Substitutions in a minibinder against a Mycobacterium kyorinense kinase family protein

The target is a protein kinase family protein from Mycobacterium kyorinense, possibly a single domain of it.

Target sequence: MPAIPAQFFIDLTTVGGVSRTPAEFQHLLNHVSVLSARGVKLDDVQRYSLLREVASALAFLHKHGVCVGDISPKNLLFSLTPHEAVYFIDCDAMRINAVSALPQMETPGWDSPSGEERATIYTDSYKLGLLALRLLAGDHDTKNPHHIPATATDLLRQIITDTLTNQPHQRPLPEAWTYVLGHAIEHAQHQTKMGAANTPPTSVAL

The site comprises a helix, a short strand and the loops around them. The binder has 67 residues and meets it with two helices and their connecting loop.

Starting binder: MEEEEEFNEEEFRERRRELFRLINRAVAIPAGPRTEAEEEEYEEIAEEIREVIRELRRMYRRARRRR

On the target, the helical part of the site spans Arg52 to His64, the strand Val86 to Phe88, and the following loop Ile89 to Leu102. All structures and binding outcomes here are predictions drawn from computed models, not measurements.

1. The short version for valine in place of Gly32: worse predicted binding. Either residue in this binder loop only grazes target Arg52. Binder Arg50 gains a hydrogen bond to target His64, but binder Val27 leaves target Phe88, perhaps because a stiffer loop shifts the fit. The starting design remains the parent.

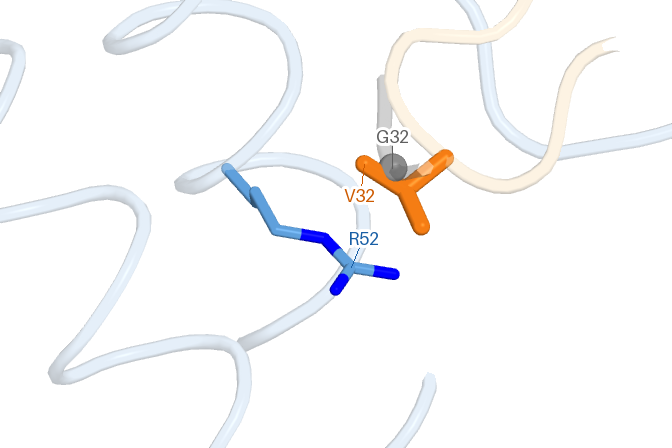
Valine (orange) in place of Gly32 (gray), with target Arg52 (blue). Each close-up shows one of several predicted models, with close polar atoms joined by dashes; a bond that most other predictions lack is treated as absent in the text.

2. Glutamine in place of Phe20, with serine in place of Ala31, has a strongly unfavorable predicted effect. Phe20 lies against target Phe88 through Cys91 and Met94, whereas glutamine retains only the Cys91 packing and bonds to the Phe88 backbone. Serine adds hydrogen bonds to target Glu53 and Ser56. Lost nonpolar packing is a plausible cause, though neither substitution is isolated.

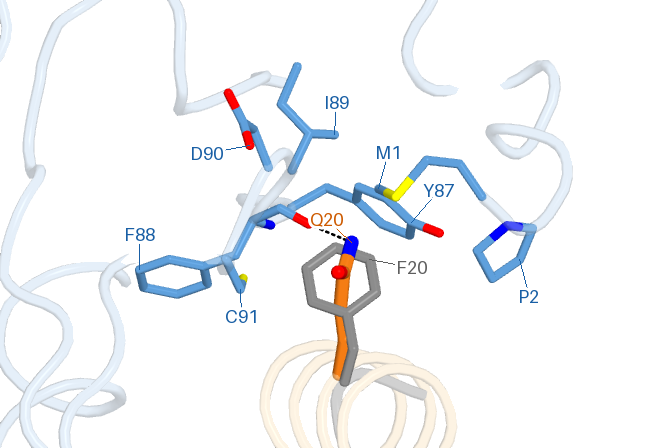
Glutamine in place of Phe20, with target Phe88 through Cys91.

3. With leucine in place of both Ala46 and Ile53, predicted binding is severely impaired. In the parent these residues touch target His64 and Ile96, respectively. The variant cannot be placed reliably on the target, so its contacts offer no explanation.

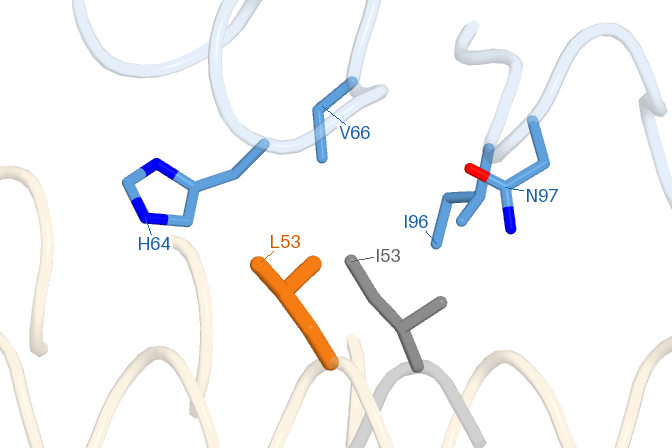
Leucine in place of Ile53, with target His64, Val66 and Ile96.

4. With tyrosine in place of Phe12 and valine in place of Ile53, one would expect tighter binding than the parent's. Tyrosine keeps the contact with target Ala101, bonds to its backbone and reaches Leu102, while valine still meets target Ile96. Binder Arg16 also gains a hydrogen bond to target Ser100. The added hydroxyl may help secure this target loop, but the credit cannot be divided. Both substitutions carry forward.

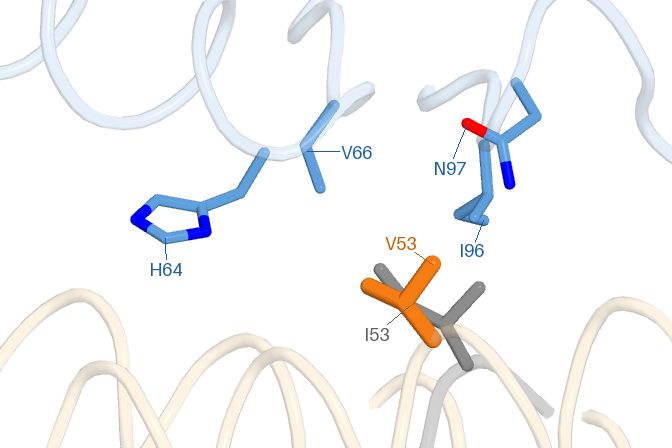
Valine in place of Ile53, with target His64, Val66 and Ile96.

5. For glycine in place of Arg16 and alanine in place of Tyr60, the short version is worse predicted binding. Arginine donates hydrogen bonds to target Ser100 and the backbone of Cys91, Asp92 and Met94, while glycine scarcely reaches Met94. Alanine keeps target Val99 and Ala101 but loses Ser100. Either truncation could contribute.

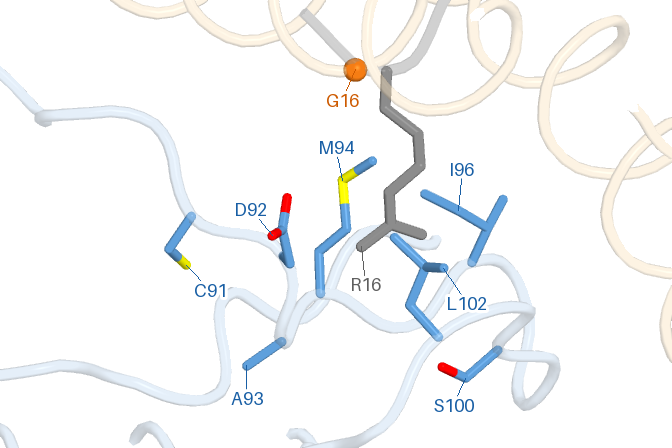
Glycine in place of Arg16, with target Cys91, Asp92, Met94 and Ser100.

6. The predicted effect of isoleucine in place of Pro30 is unfavorable. Packing moves from target His83 to Ser56 and Phe60, and the backbone of binder Ala31 loses its hydrogen bond to target Glu53. Proline may hold the connecting loop in a suitable shape.

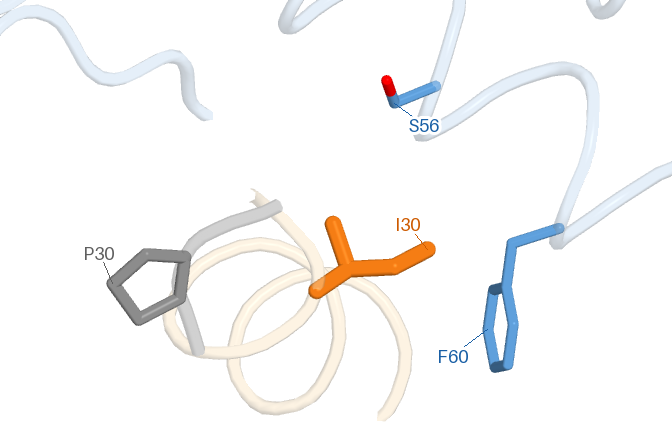
Isoleucine in place of Pro30, with the parent overlaid on the new pose beside target Ser56 and Phe60.

7. With methionine in place of Arg16 and leucine in place of Asn24, modelled binding is impaired. Methionine rests on target Met94 and Ile96, and leucine stays against target Tyr87 and Phe88. Neither side chain can reproduce the parent's hydrogen bonds to the target backbone, which probably explains the decline.

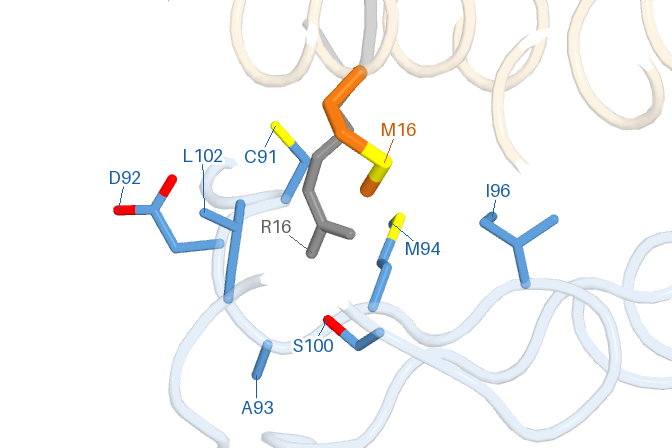
Methionine in place of Arg16, with target Met94 and Ile96.

8. Glutamate in place of Ile23 would be expected to weaken binding. It keeps the contact with target Leu61 and adds Phe88, but both are nonpolar. Burying a carboxylate between them probably costs more than the added packing returns.

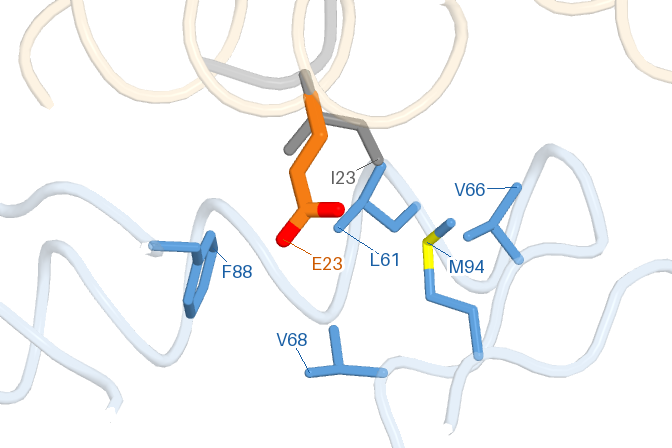
Glutamate in place of Ile23, with target Leu61 and Phe88.

9. In short, leucine in place of Tyr60 is predicted to weaken binding. Both residues touch target Val99, Ser100 and Ala101, so the contacts do not explain the result. A flat ring may cover this stretch better.

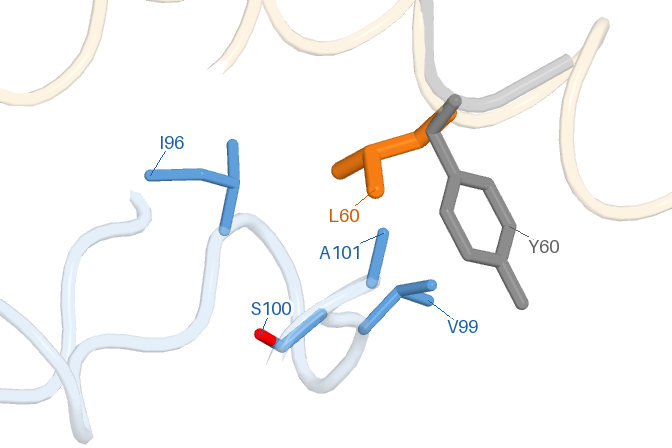
Leucine in place of Tyr60, with target Val99, Ser100 and Ala101.

10. Leucine in place of Arg16 has an unfavorable computed effect. It touches target Cys91 and Leu102 but makes none of arginine's hydrogen bonds. This single substitution suggests that nonpolar contact cannot replace donors here.

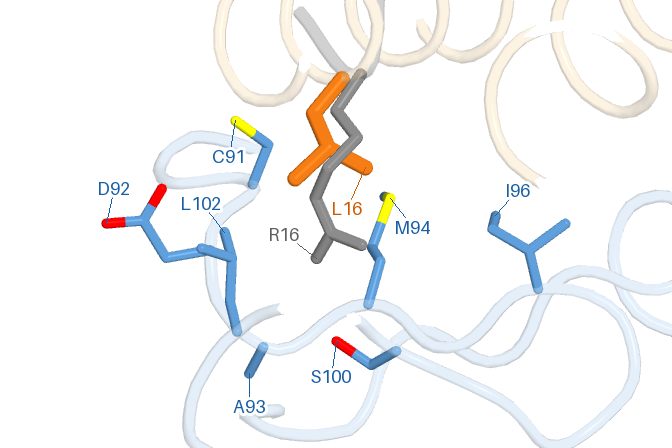
Leucine in place of Arg16, with target Cys91 and Leu102.

11. Binding with lysine in place of Arg16 is predicted to be impaired. Lysine preserves the charge and the bonds to the backbone of target Asp92 and Met94, but loses those to Cys91 and Ser100. Arginine's broad guanidinium group apparently spans acceptors that an amine cannot.

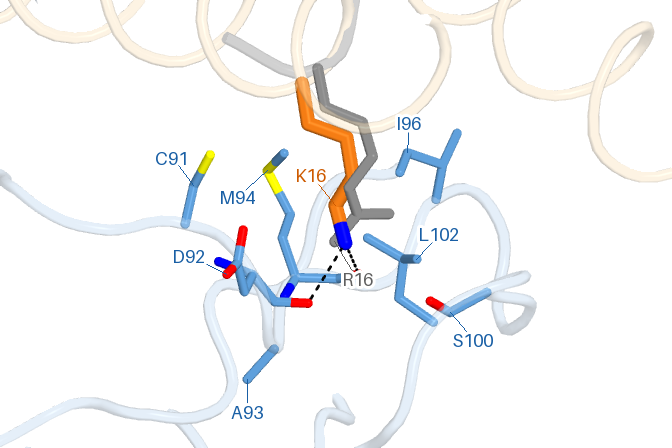
Lysine in place of Arg16, with target Cys91, Asp92, Met94 and Ser100.

12. One would expect glutamate in place of Arg16, with valine in place of Ala31, to weaken binding greatly. Glutamate only brushes target Met94, and binder Tyr12 loses its bond to target Ala101. Valine keeps the backbone bond to target Glu53 and adds packing there and on Arg52. An acid facing backbone carbonyls and target Asp92 is the likelier problem, although the pair is not separated.

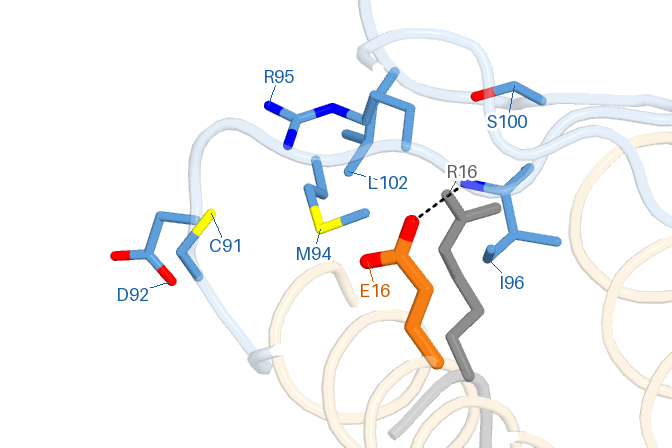
Glutamate in place of Arg16, with target Asp92 and Met94.

13. The short version for tyrosine in place of Pro30 and isoleucine in place of Val53: much worse predicted binding. Tyrosine trades target His83 for Ser56, while isoleucine adds target His64 and Val66 to the Ile96 contact. Binder Val27 leaves target Val86 and Phe88, and binder Ala31 loses its bond to target Glu53. That loss echoes round 6 and suggests a disturbed loop, without excluding a cost from isoleucine.

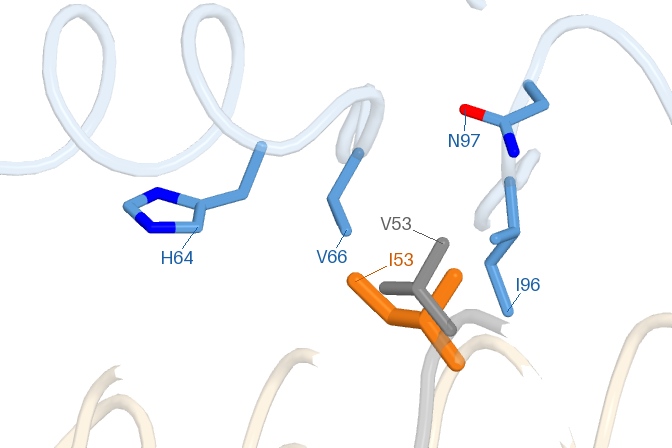
Isoleucine in place of Val53, with target His64, Val66 and Ile96.

14. For lysine in place of Asn24, the predicted effect is strongly unfavorable. Lysine bonds to target Tyr87 but gives up both the packing and the backbone hydrogen bond at Phe88. The short amide seems better matched to this strand.

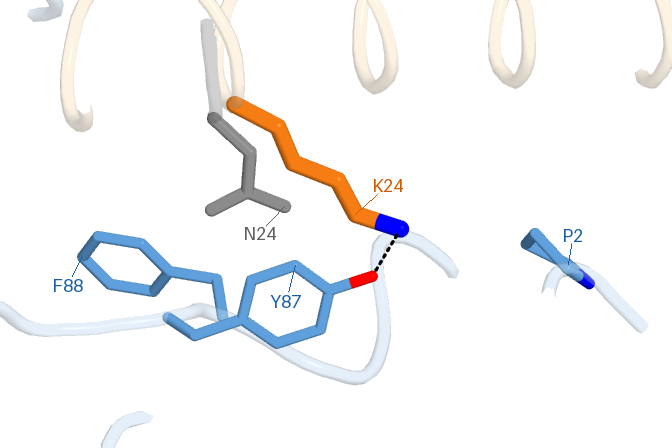
Lysine in place of Asn24, with target Pro2, Tyr87 and Phe88.

15. With isoleucine in place of Ala31 and phenylalanine in place of Leu56, computed binding is impaired. Isoleucine exchanges the backbone bond to target Glu53 for packing against Arg52, Glu53 and Ser56, and phenylalanine stays on target Ile96. Binder Arg16 gains salt bridges to target Asp90 and Asp92 but loses its bonds to the Asp92 and Met94 backbone. Binder Tyr12 also loses its bond to target Ala101. The salt bridges apparently do not compensate.

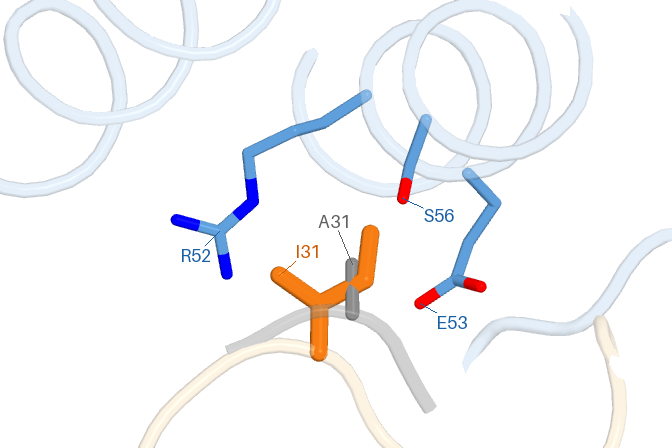
Isoleucine in place of Ala31, with target Arg52, Glu53 and Ser56.

16. With isoleucine in place of Ala31 alone, one would expect binding about as tight as the parent's. The same packing against target Arg52, Glu53 and Ser56 may offset the lost backbone bond. This implicates binder Phe56, alone or in combination, in round 15. The parent is retained.

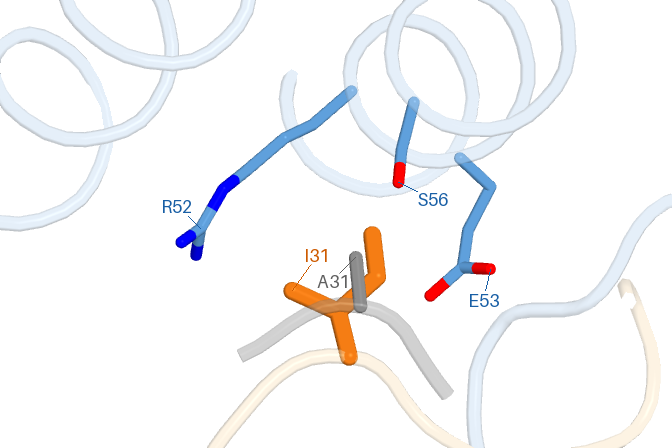
Isoleucine in place of Ala31, beside target Arg52, Glu53 and Ser56.

17. In short, leucine in place of Phe20 is predicted to improve binding. Leucine keeps the packing from target Phe88 through Cys91 and releases Met94, which now meets binder Ile23 instead of binder Leu19. A smaller side chain that remains nonpolar may let the helix settle more comfortably. The substitution is kept.

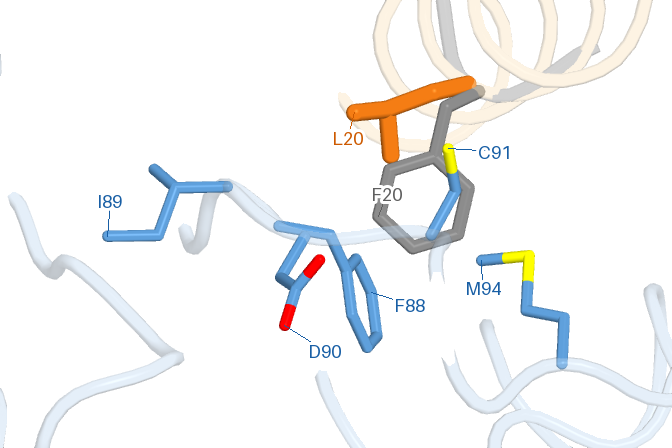
Leucine in place of Phe20, with target Phe88 through Cys91 and Met94.

The best design is that of round 17, with tyrosine in place of Phe12, leucine in place of Phe20 and valine in place of Ile53. It is predicted to bind far better than the starting design, and its interface is modelled with confidence.

Final binder: MEEEEEFNEEEYRERRRELLRLINRAVAIPAGPRTEAEEEEYEEIAEEIREVVRELRRMYRRARRRR

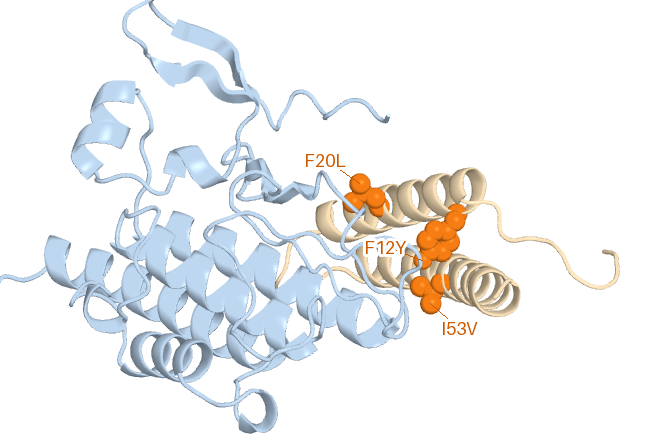
The final complex, with the target pale blue, the binder pale orange and the side chains that differ from the start as orange spheres.

The predictions favor a nonpolar center flanked by hydrogen bonds to the target backbone. At the center, binder Leu20, Ile23 and Val27 cover the region around target Leu61, Phe88 and Met94. On the flanks, the models prefer arginine at binder position 16 for the target loop and asparagine at 24 for the strand. They also prefer proline at binder position 30, glycine at 32 and tyrosine at 60, while 31 accepts alanine or isoleucine. Binder Tyr12 and Val53 are supported only as a pair.

The predictions argue against burying a charge at binder position 23 and against replacing Arg16 or Asn24, even with lysine. They also disfavor a polar residue at 20 and added bulk at 46, 53 or 56, although that evidence comes only from paired substitutions.